Client: The target is an actinomycete deazaflavin-dependent oxidoreductase of the nitroreductase family: MADLFVNVLRGHQWLYEKSGGLVGHRLLFGNPTLLLRTVGRKSGKDRTNALTYARDGKDYLVTASNGGSVRPPGWLANVKAKGDCEIQVGSERIAVTGRATYPDDPEYARRWALVDKVNGGRYSAYQEKTSRPIAVVVLSPR

The starting design is an 83-residue minibinder: SDEDFKKLSPEEKKATKKERMAFLREQYNILAKAINTVYGKRMSKAAKDGDKKRYDKLYKKYKELMTFLVKFTAKQMKKVLNQ

Computed backbone of the complex, before any changes:
Amino acid sequence: MADLFVNVLRGHQWLYEKSGGLVGHRLLFGNPTLLLRTVGRKSGKDRTNALTYARDGKDYLVTASNGGSVRPPGWLANVKAKGDCEIQVGSERIAVTGRATYPDDPEYARRWALVDKVNGGRYSAYQEKTSRPIAVVVLSPR
Amino acid sequence: SDEDFKKLSPEEKKATKKERMAFLREQYNILAKAINTVYGKRMSKAAKDGDKKRYDKLYKKYKELMTFLVKFTAKQMKKVLNQ
């Protein structure tokens, strides 16, 4: 099942990108989805990731769950290296500054609850399967 | 996972394949509806406005997205059936 979901998500991302955001804003389970665009720290190449998001006032919240893998997703390192990046929400491109937060942040638990609720509790299930704290990345419009 | 699937009984494998096929059909229907709605509305307006150039551009994109969706879904279904 995991391989099937990954393949379907890749197809959805293609449609999202190719339609200019007109199609694909809601993916699996109807979750709101953004495209995070970063520059690969090692490769220098543009990277795009489709991520479930939640809103927190003006901010967008995403998780670095990597599907519960013991390894964080590569895009997290790109955001930590250069916080200024771009997201696409539907057809709108938004310049943002990204900041990774962890359980030592006093707002982490609250933001976790927001994004976990959007994903039907799946991120909490992922956290149970790994010892690494899963980052909540706050994407603030510039 | 592929390893978890291999350990299933024949009856469990059949049920799992059925579930995966239903999931793919549902995903196809959701995306096909979204593409048809978004591009159908825009092509209808272009036709009403007499804007053939815009209509043709929209139709080309519509065809590209639907061709991808059909081929992509068929590929995933073949993978499920060959498990």

How does it sit?

Consultant: Its second and third helices lie against the target's N-terminal helical stretch and the loop that follows. Binder F23 nestles among target L4, F5, V8 and L28, while binder L65 and F68 cover target W14 and L15. Binder Q27 and Q76 hydrogen-bond to target H12 and N7 respectively, and binder E64 forms a salt bridge with target K18. All structures and binding effects here are computed predictions, not measurements.

Client: Tell me whether D2K+R20V+V38I affects binding.

Consultant: It seems to: predicted binding weakens sharply. Binder D2K should relieve repulsion from target D3, but the other mutations alter contacts with target M1, L4, L22 and V23. No reliable bound arrangement emerges, so the cause is unclear. The start remains our working design.

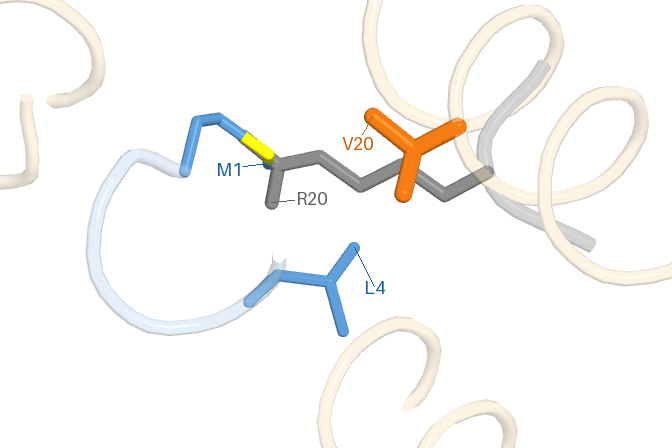
R20V beside target M1 and L4, with the old side chain gray, the new one orange and target residues blue. Here and below, any dashes link polar atoms that lie close in one sampled model; the text follows the consensus of the predictions, so the two can differ.

Client: Suppose S1W+R20W+L65I+K79N were introduced. What would happen?

Consultant: Predicted binding would weaken greatly, and the variant cannot be placed with confidence. Binder L65 normally touches target W14, L15, K18 and S19. Isoleucine branches nearer the backbone and may fit there poorly, though any of the mutations could contribute.

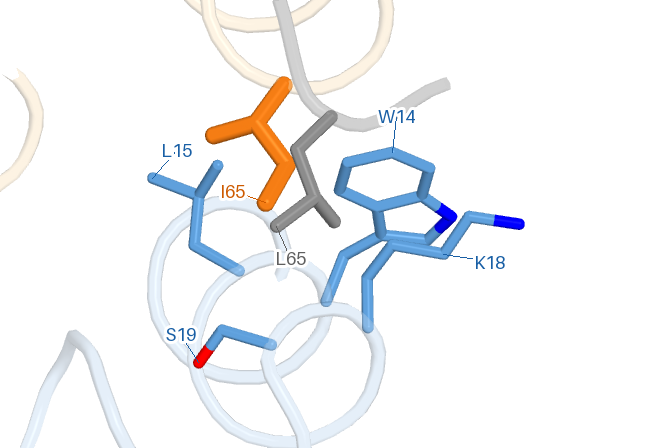
L65I with target W14, L15, K18 and S19.

Client: How does L65F stack up against the working design?

Consultant: Roughly level in the predictions, so leucine stays. Phenylalanine meets the same target residues, suggesting room for a larger hydrophobic group. Binder Q27 gains contact with target V8, while binder K61 loses its hydrogen bond to the backbone of target K18.

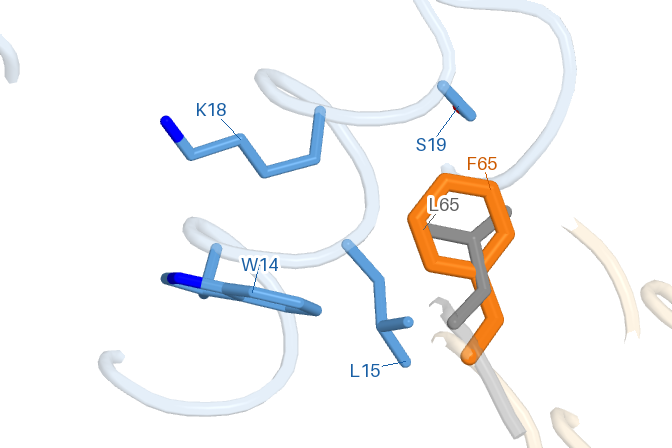
L65F with target W14, L15, K18 and S19.

Client: Would one anticipate a change in binding from R20W+A34L+F68M+L69Y?

Consultant: Yes, weaker binding is predicted. Binder W20 keeps the old contacts, and L34 and Y69 settle against target V23 and L15 respectively. But binder M68 holds only target W14, giving up G11 and L15. Losing the broad aromatic face may outweigh the gains.

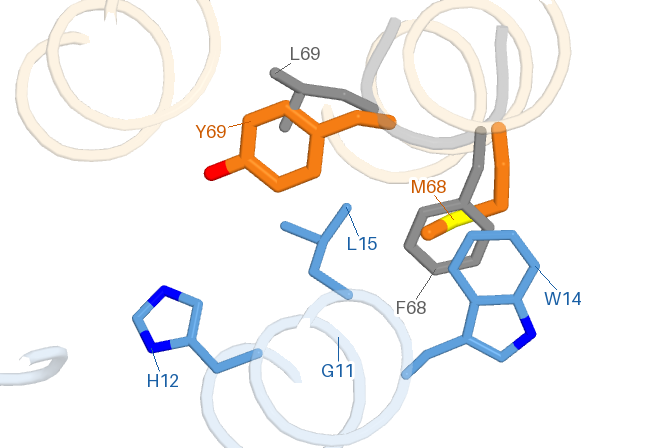
F68M+L69Y with target G11, H12, W14 and L15.

Client: Does D2F+F23L+L31E+A34L favour binding or disfavour it?

Consultant: It is predicted to disfavour it strongly, leaving no dependable complex to inspect. Plausibly, F23L underfills the hydrophobic patch around target V8, while L31E brings a charge against nonpolar target L15.

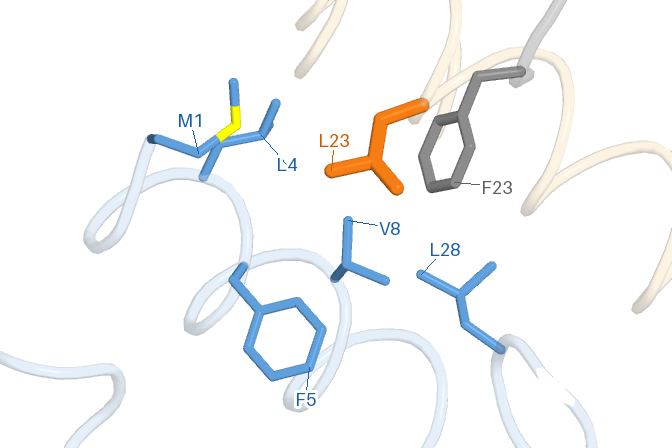
F23L with target M1, L4, F5, V8 and L28.

Client: After R20Q+K61D+E64D+F68T, does the binder bind more or less avidly?

Consultant: Less avidly, by prediction. Binder Q20 still meets target M1 and L4, but the short aspartates lose the hydrogen bond and salt bridge to target K18, and binder T68 touches only target W14. New contacts with target V8 and L4 apparently cannot compensate.

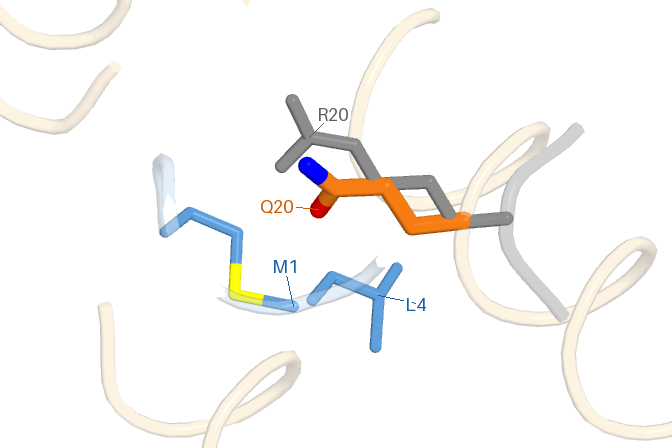
R20Q with target M1 and L4.

Client: Tell me whether R20K+I30R+F72H affects binding.

Consultant: It seems to: predicted binding improves, and this becomes the working design. Binder K20 preserves contact with target M1 and L4, and the long R30 reaches target G30, where isoleucine had no consistent partner. Binder H72 keeps a ring against target V8 and G11 while hydrogen-bonding to the backbone of N7. Either new interaction could help, but neither is tested alone.

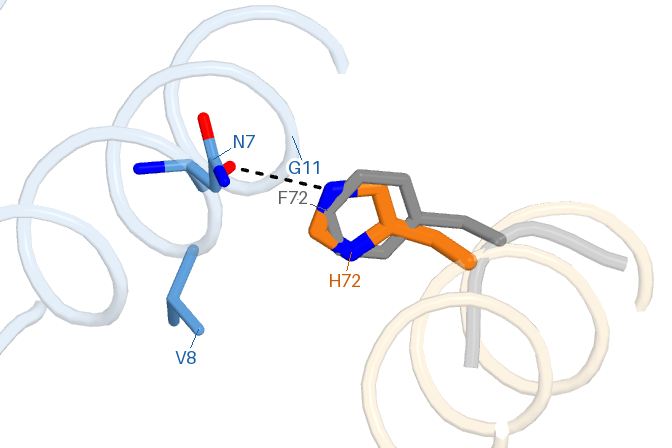
F72H with target N7, V8 and G11.

Client: Suppose L31M were introduced. What would happen?

Consultant: Binding would be expected to improve, so the mutation is carried forward. In the working design, binder L31 touches target H12 and L27; methionine touches H12, L15 and V23. Its flexible, unbranched chain may follow that surface better. Binder Q76 also recovers its hydrogen bond to target N7.

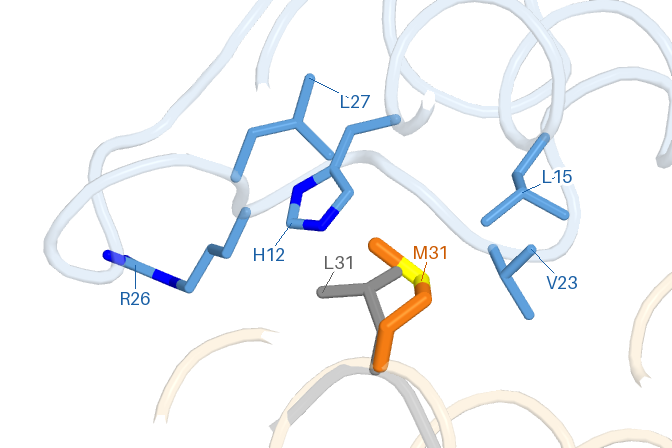
L31M with target H12, L15, V23, R26 and L27.

Client: How does M31A+E64K+L65H stack up against the working design?

Consultant: Far behind in predicted binding, with no trustworthy placement. E64K turns the salt-bridge partner of target K18 into a like charge, L65H puts a polar ring by target L15, and M31A shortens a contacting side chain. Their effects cannot be separated.

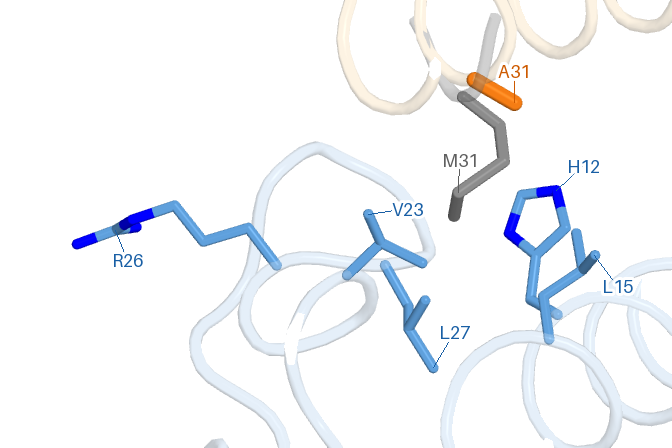
M31A, overlaid on the earlier design's pose, with target H12, L15, V23, R26 and L27.

Client: Would one anticipate the L24F variant binding differently?

Consultant: Yes, weaker binding is expected. Either side chain touches target L4, but binder Q27 loses target H12, binder I35 trades target V23 for L15, and binder L65 gains target W14. The bulkier ring may disturb packing farther along the interface.

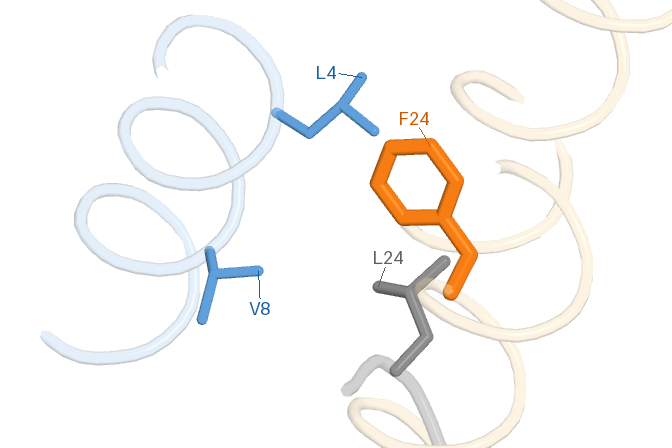
L24F with target L4 and V8.

Client: Does L24I+R42Q+L69Q favour binding or disfavour it?

Consultant: It disfavours it heavily, as modelled. Binder I24 still meets target L4, but Q42 and Q69 only graze target L22 and L15, which their predecessors rested against. The binder shifts, and its Q27 loses target H12. Glutamine may lack arginine's reach and leucine's hydrophobicity.

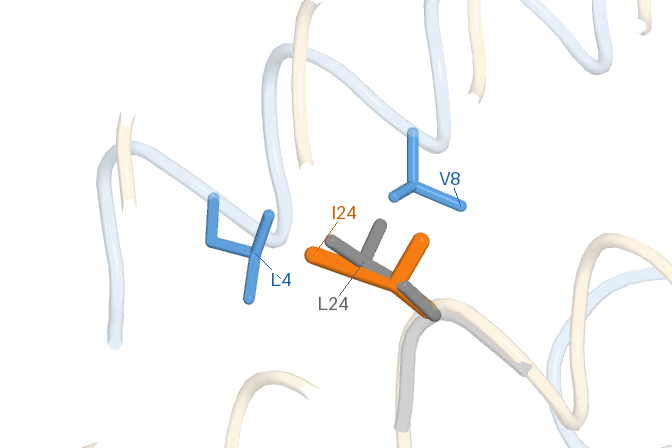
L24I with target L4 and V8.

Client: After L65E+Q76V+V80A, is binding more or less avid?

Consultant: Much less avid, the predictions suggest, and how the variant sits is uncertain. Binder E65 would bring a carboxylate against target L15, a cost that nearby target K18 may not offset. Valine also cannot make the hydrogen bond that binder Q76 offers target N7.

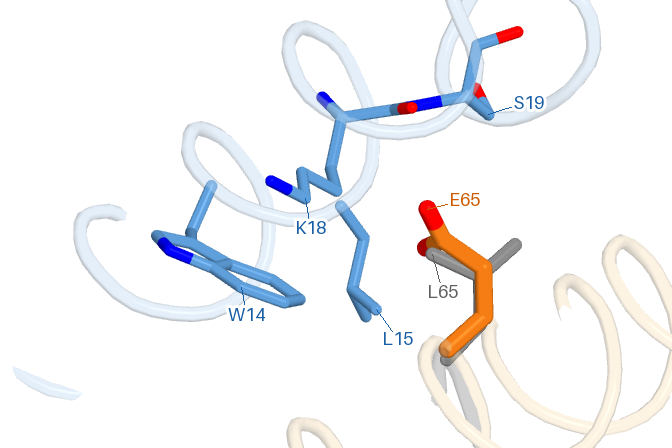
L65E, overlaid on the earlier design's pose, with target W14, L15, K18 and S19.

Client: Tell me whether F23I+R42H+H72Q affects binding.

Consultant: It seems to: predicted binding falls steeply. Binder I23 keeps target M1 and L4 but loses F5, V8 and F29. Binder Q72 lets go of target N7 and G11, while binder H42 still touches target L22. The binder repositions, and its new contacts apparently do not replace what the two original rings supplied.

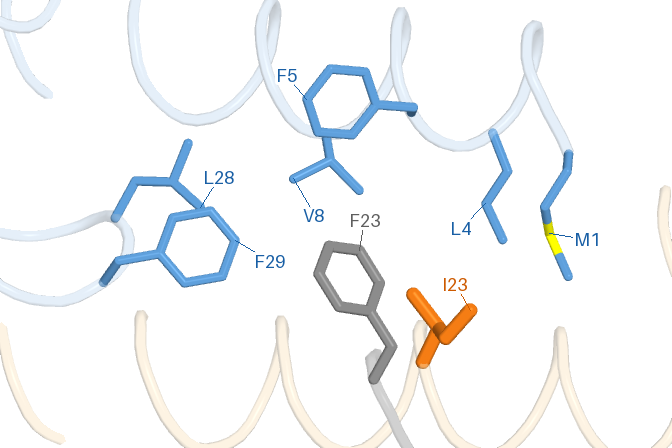
F23I with target M1, L4, F5, V8, L28 and F29.

Client: Suppose Q27Y+E64I+F68Y were introduced. What would happen?

Consultant: Binding would be expected to weaken. Binder Y68 retains phenylalanine's contacts, but Y27 keeps target V8 without H12, and binder I64 loses target W14 and the salt bridge to K18. The binder also moves, perhaps to accommodate the large ring at its position 27.

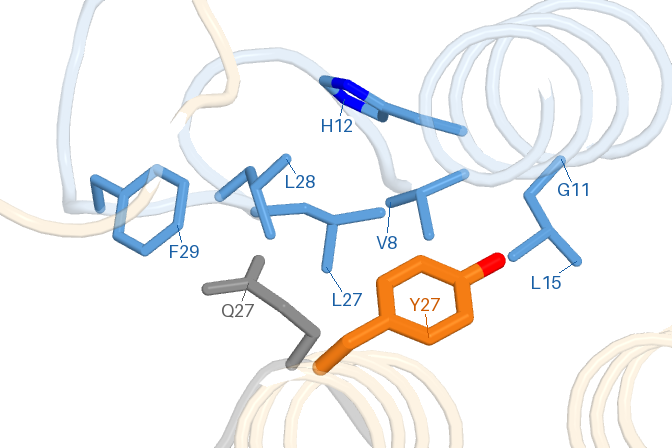
Q27Y with target V8, G11, H12, L15, L27, L28 and F29.

Client: How does M31N+I35W+K61Y+F68W stack up against the working design?

Consultant: Far behind it, by prediction, with no convincing bound structure. Binder N31 would put a polar group by target L15 and V23, the tryptophans may crowd that same surface, and K61Y removes the lysine that hydrogen-bonds to target K18.

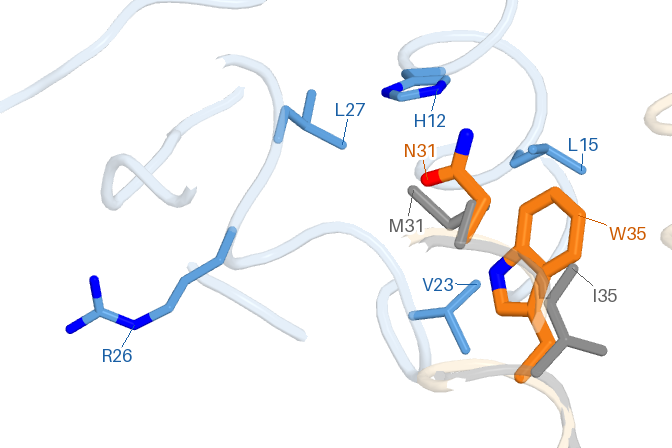
M31N+I35W, overlaid on the earlier design's pose, with target H12, L15, V23, R26 and L27.

Client: Would one anticipate a change in binding from A34R?

Consultant: Yes, far weaker binding is predicted. Binder A34 only brushes target V23, yet this mutation alone leaves the complex poorly defined. That light contact does not explain so large a loss; perhaps a long, charged side chain cannot fit beside the target loop.

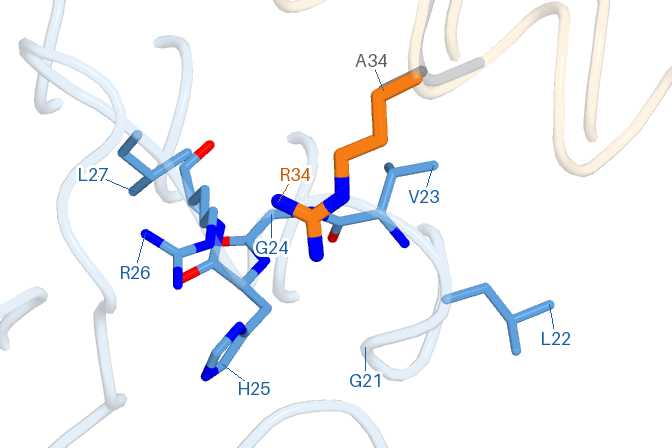
A34R, overlaid on the earlier design's pose, with target residues G21 through L27.

Client: Does K20A+Q27T+M31A+V38A favour binding or disfavour it?

Consultant: It is predicted to favour it, and this becomes the working design. Each shortened side chain touches less: binder A20 meets target M1, T27 meets target V8, A31 meets target L27, and A38 only skims target L22 and V23. Elsewhere, binder L65 gains target W14 and binder Q76 gains target L4, although binder D2 again nears the like-charged target D3. Smaller side chains may let the helices seat better, but the contacts do not settle that. M31A also appeared in a variant that fared badly, so a group's outcome is no verdict on each member.

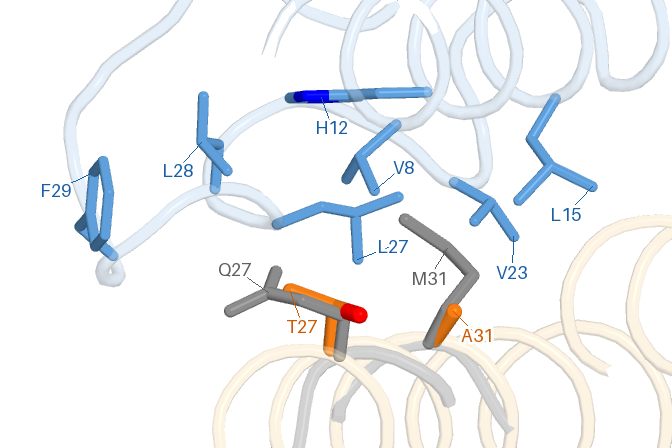
Q27T+M31A with target V8, H12, L15, V23, L27, L28 and F29.

Client: Which design is best overall?

Consultant: That last variant, predicted to bind far better than the start, with a confidently modelled interface. Relative to the start it carries R20A+Q27T+I30R+L31A+V38A+F72H: SDEDFKKLSPEEKKATKKEAMAFLRETYNRAAKAINTAYGKRMSKAAKDGDKKRYDKLYKKYKELMTFLVKHTAKQMKKVLNQ

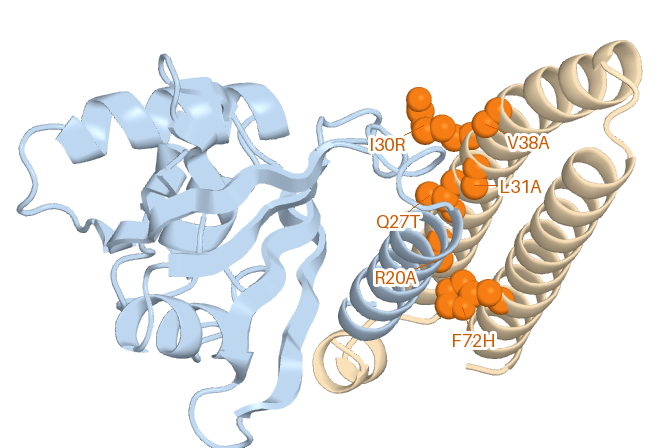
The final complex, with the target pale blue, the binder pale orange and side chains that differ from the start as orange spheres.

Client: What does this target want from a binder?

Consultant: The predictions favour hydrophobic anchors edged with hydrogen bonds. On the binder's second helix, that means aromatic F23 against target L4, V8, L28 and F29, supported by binder L24, I35 and R42 against target L4, V23 and L22 respectively. On the third, it means leucine or phenylalanine at 65 and aromatic F68 over target W14 and L15.

Around these, binder R30, K61 and H72 hydrogen-bond to the target backbone at L27, K18 and N7 respectively, and binder Q76 also bonds to target N7. Small residues at binder positions 20, 27, 31 and 38 are favoured as a set, although methionine at 31 also improves on leucine.

The clearest things to avoid are phenylalanine at binder position 24 and arginine at 34, each tested alone. The combined variants argue more tentatively against losing the rings at binder positions 23 and 68, placing polar or charged groups at 31 and 65, or setting a positive charge at 64 opposite target K18.